Target, an N-acetylmuramoyl-L-alanine amidase from Brevibacillus: MKKQTINFSILCALLSGVTMPSLITNPTAVYASPQSQQDLVKWFKEAADEYNVPLELLISIGWVESRLNDHDGEPNNINGYGFMNLVSNPERKTLEEASEITGISIDELKTSTQSNIKGGAAILSKYQQEITENKDNSKDYKDWLEAVKLYSGADSDDISTSYAEDVFSLIENDLIDLSSEELVKPSQVDVDEYQIMAGPPELDIKWVPAHKSNYDSTKRSAKDITHLVIHVMQGTYTGSISWAQKNHGSKGASSAHYYVSDDGDITQMVDDRHIAYHARSANPYTIGIEHEGYVDEPKWFTNIMYRESAKLAAMLAYTYDIPVNRKHIKGHSEYPNQTHTDPGKYWDWDYYMKKVKVYYDKFEDDGRY

Starting design, a 71-residue minibinder: MKQEDLANLAIFAEKRGDDELAAQIRDNFDPDDEDEEIPGSPGSLAEAAKELYPDVSDEEIEEFIEKMRRG

Backbone model:
């Protein structure tokens, strides 16, 4: 084994500093037209009636899974499709199951929102029938807790419970209106800096370990962690966590350290001192933070998500002596040798970095938020 | 090669038990300029790894690089 000190010439760096351009975004909500909303209501009602599922439950699941965007029939990061996120991957086959139950072709389930909604209703009804041992389906959405948890596809009880709480909260608070109004969840309400400074709760970070094939367990020192990478999942929080828990072979291996929902929930999946597979050649010196949603859909980038992610980023920056600036807290697309475009143009960097700085200063002063 | 390749090279040395060499490599990583080319350096991470460990096969080096660049 050769043991040599690195030649000083191999380590020389004489290039001028390069300033990465920041992507400035101003999120704008996108809403269906009145005519298409009437079609959506009809489609949900027909599917709910056909499969004997509560209408409000079916609508709420559709919102949670897609924010009522069919993505033009394109797959998400776990190969899920449409409003109801019907998936076809090695671990979950709800697209194939829906096709079998409904008699609708797989291609039609991928590309027709009406058919996709029927597929979701069929799957939800199947789960309820299995749980109740084929009793008549209850019309009370509150009796569907276990079926909703199964629909999430989450392996962790903490994650499936959180998913079900989101689904039921939307119903209980009447926060989904397909008729034409802008939909506002309580977790999407702007929380100004005064309320934050008045002592919001500490971070509650769940631990759900990624599959060992999705990270490198070489333990790096705290000094080696010099940057944070901001990602967008191109998918859902629950789906992304479930995906990182599975073996996808060497070519499909991926994970991040932290996963943040648009409701501000945080799950850690990889130890900070391990190397998550999230940013290619940047993996060895970074911590990856994933954010729920899609780069072209600003409705996912809620104020509560920015707030809770900024608390996380501030804690990590303090812990690892990462300077709070755009050189060291950057989007996935801003690192060398990347093919991904996230977090995209709708990520509000000025807003986010202001939040990070506020929480960093509090944490530095108090050791808490 | 780029500054960020030093972070990858340090992991390669550490996996081989060369903790002192890994630390020396990391001390030369400039986190303010991770995308900057290193003048006079080998053209690639693979070439740098081969210079440090000429007895390690090219295949083993490429497997490491593939693994570390996932995501």
């Amino acid at each position: 084994m050769k043991k040599q000190t690195i030649n000083f010439s191999i380590l020389c760096a004489l290039l001028s500093g390069v300033t990465m351009p920041s992507l400035i975004t101003n999120p704008t909500a996108v809403y269906a037209s009145p005519q298409s909303q009437q079609d959506l209501v009809k489609w949900f009602k027909e599917a709910a009636d056909e499969y004997n599922v509560p209408l409000e439950l079916l609508i709420s699941i559709g919102w949670v899974e897609s924010r009522l965007n069919d993505h033009d029939g394109e797959p998400n990061n776990i190969n899920g499709y449409g409003f109801m996120n019907l998936v076809s991957n090695p671990e979950r086959k709800t697209l194939e199951e829906a096709s079998e139950i409904t008699g609708i072709s797989i291609d039609e389930l991928k590309t027709s929102t009406q058919s996709n909604i029927k597929g979701g209703a069929a799957i939800l009804s199947k789960y309820q029938q299995e749980i109740t041992e084929n009793k008549d389906n209850s019309k009370d959405y509150k009796d569907w807790l276990e079926a909703v948890k199964l629909y999430s596809g989450a392996d962790s009880d903490d994650i499936s419970t959180s998913y079900a709480e989101d689904v039921f909260s939307l119903i209980e608070n009447d926060l989904i209106d397909l008729s034409s109004e802008e939909l506002v969840k309580p977790s999407q309400v702007d929380v100004d800096e005064y309320q934050i400074m008045a002592g919001p709760p500490e971070l509650d970070i769940k631990w759900v370990p990624a599959h060992k094939s999705n990270y490198d367990s070489t333990k790096r020192s705290a000094k080696d962690i010099t940057h944070l990478v901001i990602h967008v999942m191109q998918g859902t929080y629950t789906g992304s966590i479930s995906w990182a828990q599975k073996n996808h072979g060497s070519k499909g291996a991926s994970s991040a350290h932290y996963y943040v929902s648009d409701d501000g929930d945080i799950t850690q999946m990889v130890d900070d001192r391990h190397i998550a597979y999230h940013a290619r050649s940047a993996n060895p010196y970074t911590i990856g933070i994933e954010h729920e949603g899609y780069v072209d859909e600003p409705k996912w980038f809620t104020n509560i998500m920015y707030r809770e992610s900024a608390k996380l980023a501030a804690m990590l920056a303090y812990t690892y002596d990462i300077p709070v600036n755009r050189k060291h807290i950057k989007g996935h697309s801003e690192y060398p040798n990347q093919t991904h475009t996230d977090p995209g143009k709708y990520w509000d960097w000025d807003y986010y970095m202001k939040k990070v700085k506020v929480y960093y200063d509090k944490f530095e002063d108090d050791g808490r938020y | 090669m780029k500054q960020e390749d030093l972070a990858n090279l340090a992991i390669f040395a550490e996996k081989r038990g060369d903790d002192e060499l890994a630390a020396q490599i990391r001390d030369n990583f400039d986190p303010d300029d991770e995308d900057e080319e290193i003048p006079g350096s080998p053209g690639s991470l693979a070439e740098a790894a081969k210079e440090l460990y000429p007895d390690v096969s090219d295949e083993e080096i490429e497997e490491f690089i593939e693994k570390m660049r996932r995501g």

The site consisted mostly of target loops, running from about D216 to H227, from I275 to Y285, and from K327 to H340. The binder's first helix lay across target T218, I275, S281, P284 and Y285, and its second helix reached D224. The loop after that helix ran past target T226, Y285, K330 and P336, while the binder's C-terminal end met S250 and the stretch from Y277 to N283.

Every structure and outcome here came from computation, with no assay behind it. Each variant was built on the best design so far, called the template, and compared with it.

The first variant, E4→R in the binder's first helix, left predicted binding about the same. E4 had hydrogen-bonded to target S281, Y285 and N337. Arginine kept the bond to Y285 and still lay against S281, Y285 and P336, while the binder shifted and its E34 found new hydrogen bonds to target H227 and Y285. Either long side chain seemed able to cover this surface, whatever its charge. The template kept E4.

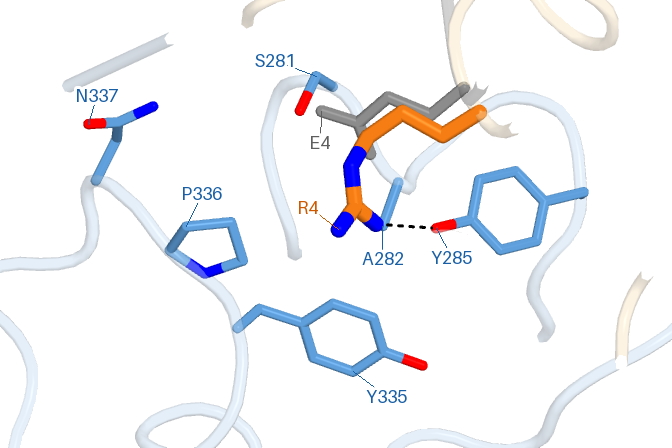
E4→R near target S281, Y285, P336 and N337, with the old side chain gray, the new one orange and the target's residues blue. Only one of the repeated predictions is pictured each time, with dashes for its possible hydrogen bonds; only those that persist from model to model count as bonds in the text.

With Y53→G, in a binder loop, predicted binding was far weaker. The tyrosine had only grazed target M1, yet the variant could not be placed on the target with confidence. So small a contact did not explain the loss. Replacing a large ring with flexible glycine may have unsettled the binder's own fold.

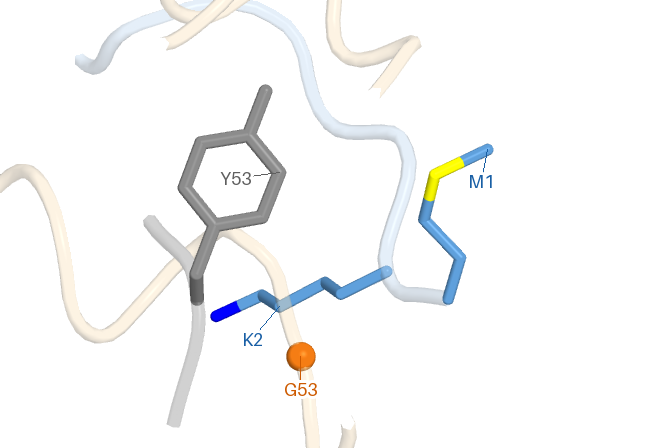
Y53→G near target M1 and K2, with the variant laid onto the template's pose.

E66→D, in the fourth helix, made no real difference to predicted binding. Glutamate had just brushed target S250, and aspartate, one carbon shorter but equally charged, had no lasting contact. There was apparently little to lose, and the substitution was set aside.

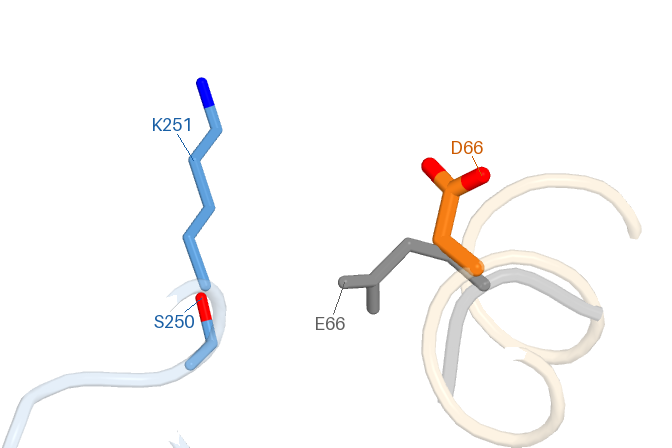
E66→D beside target S250 and K251.

Shortening another side chain, with Q24→N in the second helix, left predicted binding essentially unchanged. Neither amide touched the target consistently. Binder D32 gained a backbone hydrogen bond with target K327, but this brought no evident benefit, and Q24 stayed.

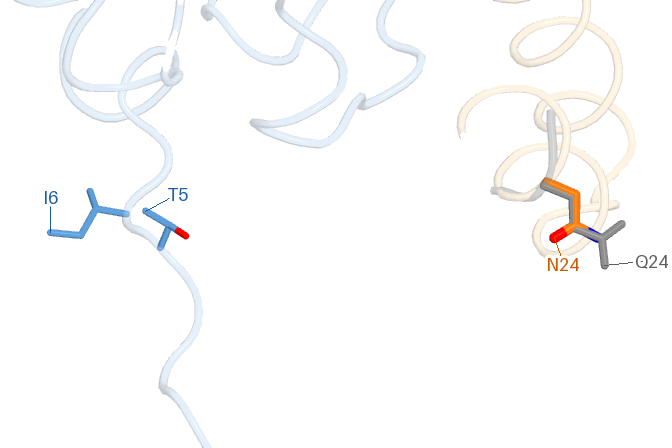
Q24→N with target T5 and I6.

The next variant combined R26→L, in the second helix, with R70→A, near the C-terminus, and predicted binding held about level. R26 had formed a salt bridge with target D224. Leucine gave that up but rested against both K223 and D224. Alanine at 70 lost the contacts with target S250, yet kept the packing against Y277 and the backbone hydrogen bonds with R280 and N283, which need no particular side chain.

The binder also shifted, losing the contact of its I11 with target T218 and the salt bridge from its K67 to D216. Both arginines thus looked replaceable, although opposing effects could have cancelled within the pair. Neither substitution was carried forward.

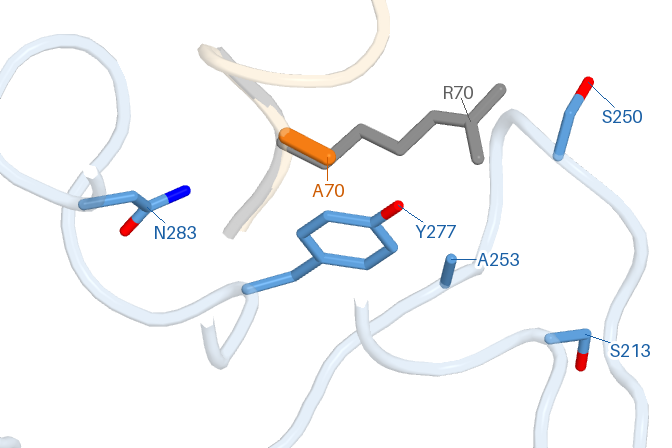
R70→A among target S250, A253, Y277 and N283.

R26→D on its own made predicted binding far weaker. Where arginine had paired with target D224, aspartate would have brought a second negative charge, and no reliable complex emerged. Since uncharged leucine had been tolerated in the double variant, repulsion or poor packing by the short acid was a likelier cause than the missing salt bridge alone.

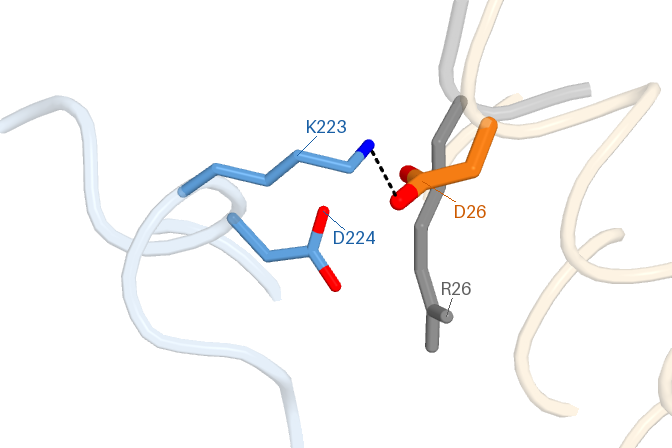
R26→D beside target K223 and D224.

Predicted binding was much weaker with F29→L, in the loop after the second helix. The phenylalanine had packed against target Y285, and with leucine the binder had no well-defined position. Leucine is also hydrophobic, so the result suggested that the size or flat face of the aromatic ring mattered.

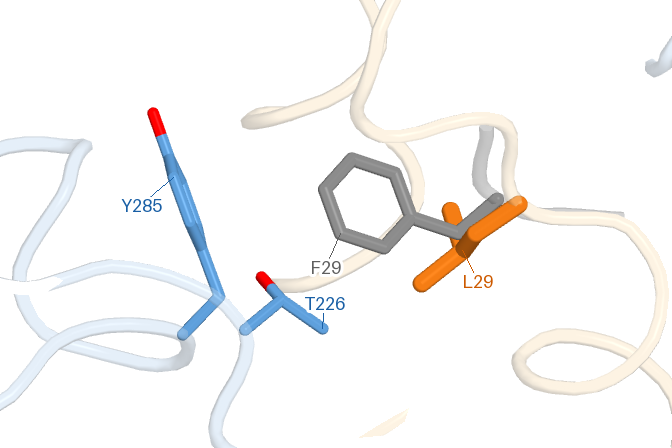
F29→L near target T226 and Y285, with the variant laid onto the template's pose.

F29→E, at the same position, gave far weaker predicted binding too. Glutamate replaced the ring that met target Y285 with a charged group that is costly to shield from water, and again no dependable pose was found. What the two replacements shared was the loss of the ring, and the template retained F29.

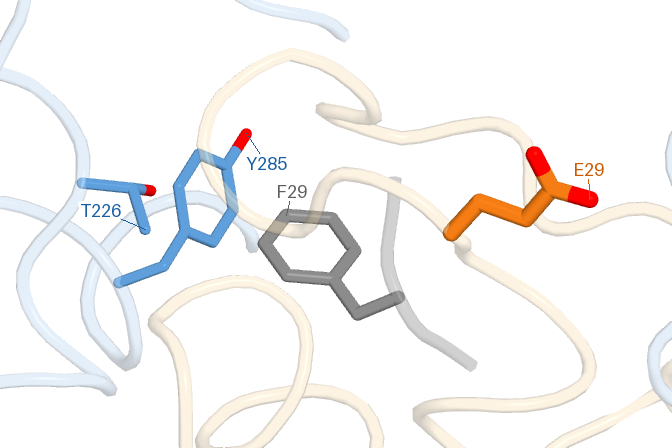
F29→E near target T226 and Y285, overlaid on the template's pose.

Back in the first helix, I11→D led to much weaker predicted binding. Isoleucine had sat against target T218 and I275, where a branched hydrocarbon can exclude water. Aspartate offered less nonpolar surface and a charge that neither residue could balance, which probably explained why the variant had no convincing placement.

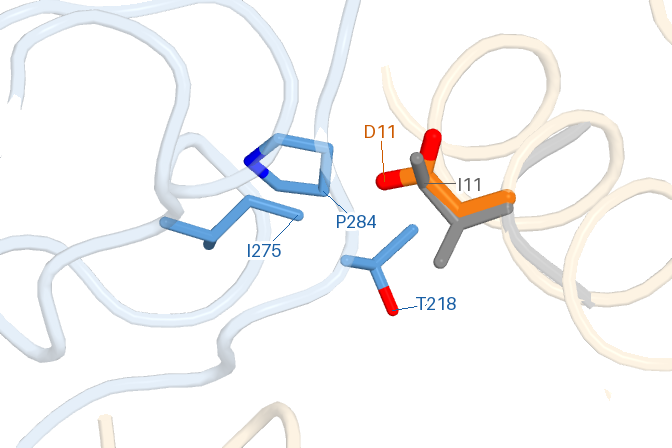
I11→D near target T218, I275 and P284, with the variant laid onto the template's pose.

One residue earlier, A10→S made predicted binding stronger. Alanine had made no consistent contact, and serine only skimmed target D224. Elsewhere, binder R26 began to pack against target K223, while I11 lost its contact with T218. The added hydroxyl may have suited this polar edge, but the contacts offered no clear explanation. This variant became the template.

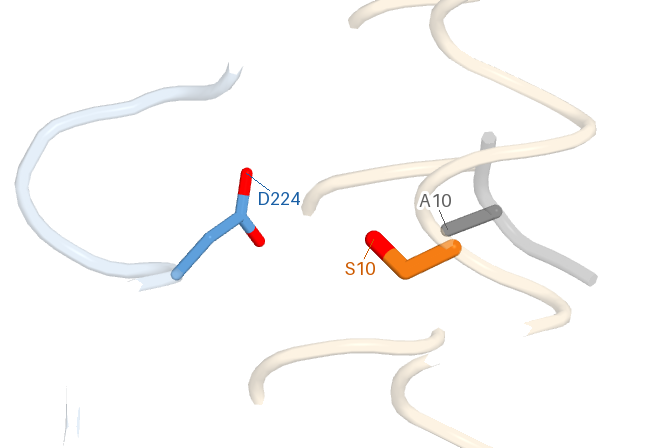
A10→S beside target D224.

On the new template, I11→K gave far weaker predicted binding. Here the isoleucine had been lying against target I275 and P284, and the lysine variant could not be positioned reliably. A positive charge had now fared as poorly as a negative one, pointing to a need for nonpolar packing at this spot.

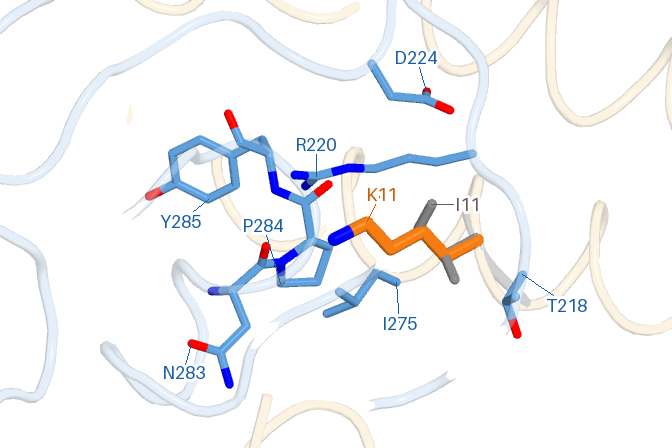
I11→K near target T218, I275 and P284, overlaid on the template's pose.

Together, E14→K in the first helix and R69→N in the fourth produced stronger predicted binding. E14 had held a negative charge close to target D224. Lysine turned that repulsive pairing into a salt bridge and also lay against T218. At position 69, arginine had made only glancing contact with target R280 and S281, whereas the compact asparagine hydrogen-bonded to N337.

Binder I11 and K15 also gained packing against target T218, and R26 gained a hydrogen bond to S221. In exchange, I11 left P284, and binder M68 left both I275 and P284. Each substitution made chemical sense, but this variant could not divide the credit between them. Both entered the template.

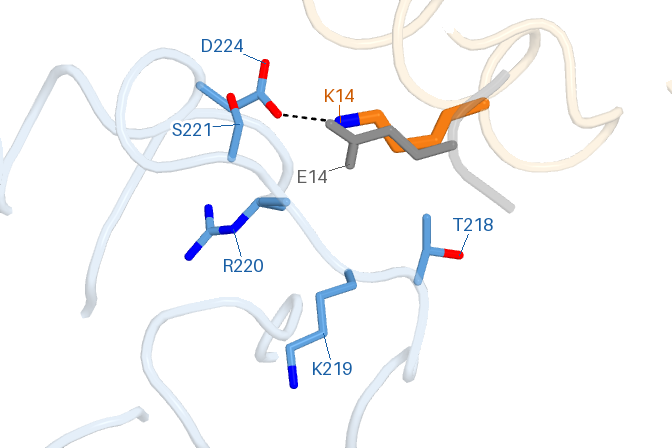
E14→K among target T218, R220, S221 and D224.

Predicted binding was stronger again with D33→E, in the loop after the second helix. Aspartate had lightly touched target V18 and T19, and the longer glutamate had no persistent contact at all. The contacts did not account for the gain, though an effect on the loop's shape was possible. E33 joined the template.

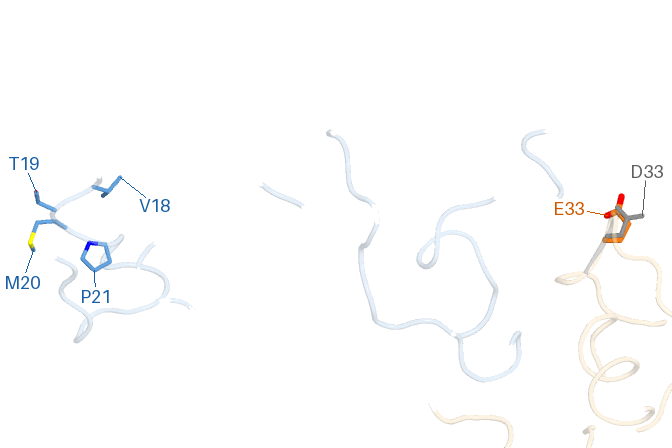
D33→E with target V18, T19, M20 and P21.

I11→Q resulted in weaker predicted binding. Glutamine still reached target I275 but lost the isoleucine's contact with T218, and binder K14 and K15 each lost an interaction with that threonine as well. New hydrogen bonds from binder M68 to target S281 and from N69 to R280 did not make up the difference. The neutral amide cost less than either charge had on earlier templates, consistent with a patch that preferred hydrocarbon and tolerated charge least. I11 remained.

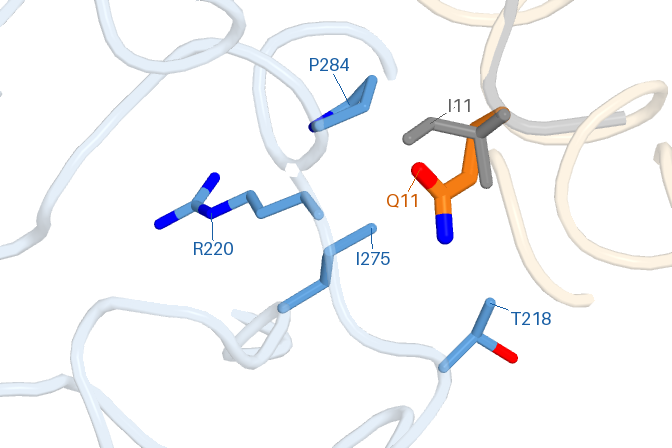
I11→Q among target T218, R220, I275 and P284.

Restoring the original arginine with N69→R made predicted binding weaker. Asparagine had been hydrogen-bonding to target N337 and to the backbone of S281. Arginine made neither bond and scarcely touched R280 and S281, and the binder shifted. This reversal isolated position 69 and showed that asparagine contributed in this template, probably because its short amide fitted between those two partners. It left open how much K14 contributed.

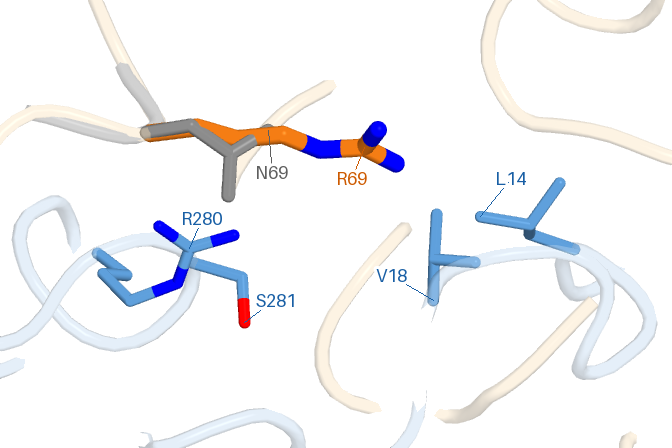
N69→R near target R280 and S281, with the template laid onto the variant's pose.

With the loop substitution E34→W, predicted binding became far weaker. Glutamate had packed against target Y285 and P336 and formed a salt bridge with K330. Tryptophan lay against H227, K330, Y335 and P336, but gave up the salt bridge and the Y285 contact. Farther away, binder E4 lost its packing against target S281 and P336, and K14 lost its salt bridge with D224. The bulky ring seemed to have removed a useful charge pair and disturbed the wider fit.

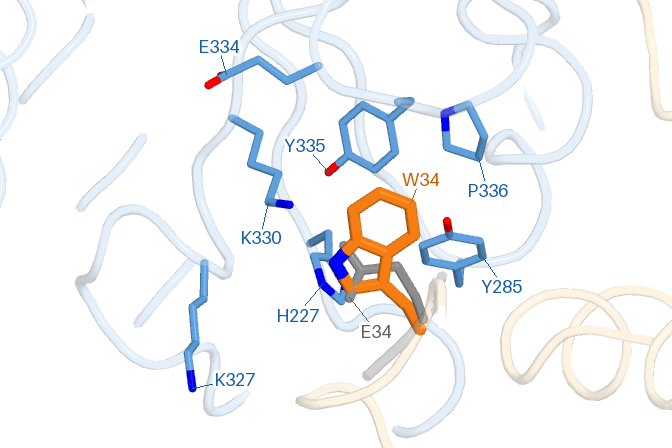
E34→W among target H227, Y285, K330, Y335 and P336, with the template laid onto the variant's pose.

The best design overall was the template carrying A10→S, E14→K, D33→E and R69→N. Its predicted binding was far stronger than that of the starting design, and its interface was modelled with confidence.

Final design: MKQEDLANLSIFAKKRGDDELAAQIRDNFDPDEEDEEIPGSPGSLAEAAKELYPDVSDEEIEEFIEKMNRG

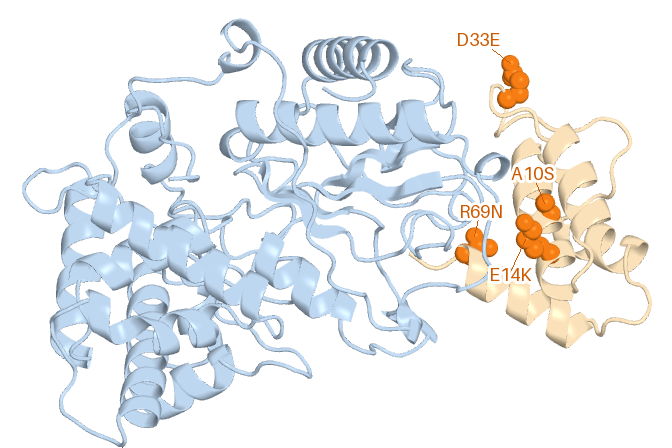
The whole final complex, with the target pale blue, the binder pale orange and the side chains that differ from the start as orange spheres.

For this target, the predictions favored a branched nonpolar side chain at binder position 11, against target T218 and I275, and an aromatic ring at 29, against Y285. Around these, they favored an acid at 34 to pair with target K330 and a short amide at 69 to reach S281 and N337. Near target D224, the best design placed lysine at 14 and arginine at 26, although lysine was never tested alone and leucine at 26 was tolerated in a double variant. Serine at 10 and glutamate at 33 were also preferred, for reasons that remained unclear, while positions 4, 24 and 66 accepted the replacements tried.

The predictions argued against charged or polar side chains at 11, loss of the ring at 29, an acid facing target D224 from 26, tryptophan at 34 and arginine at 69. They also disfavored glycine at 53, even though the tyrosine there hardly met the target.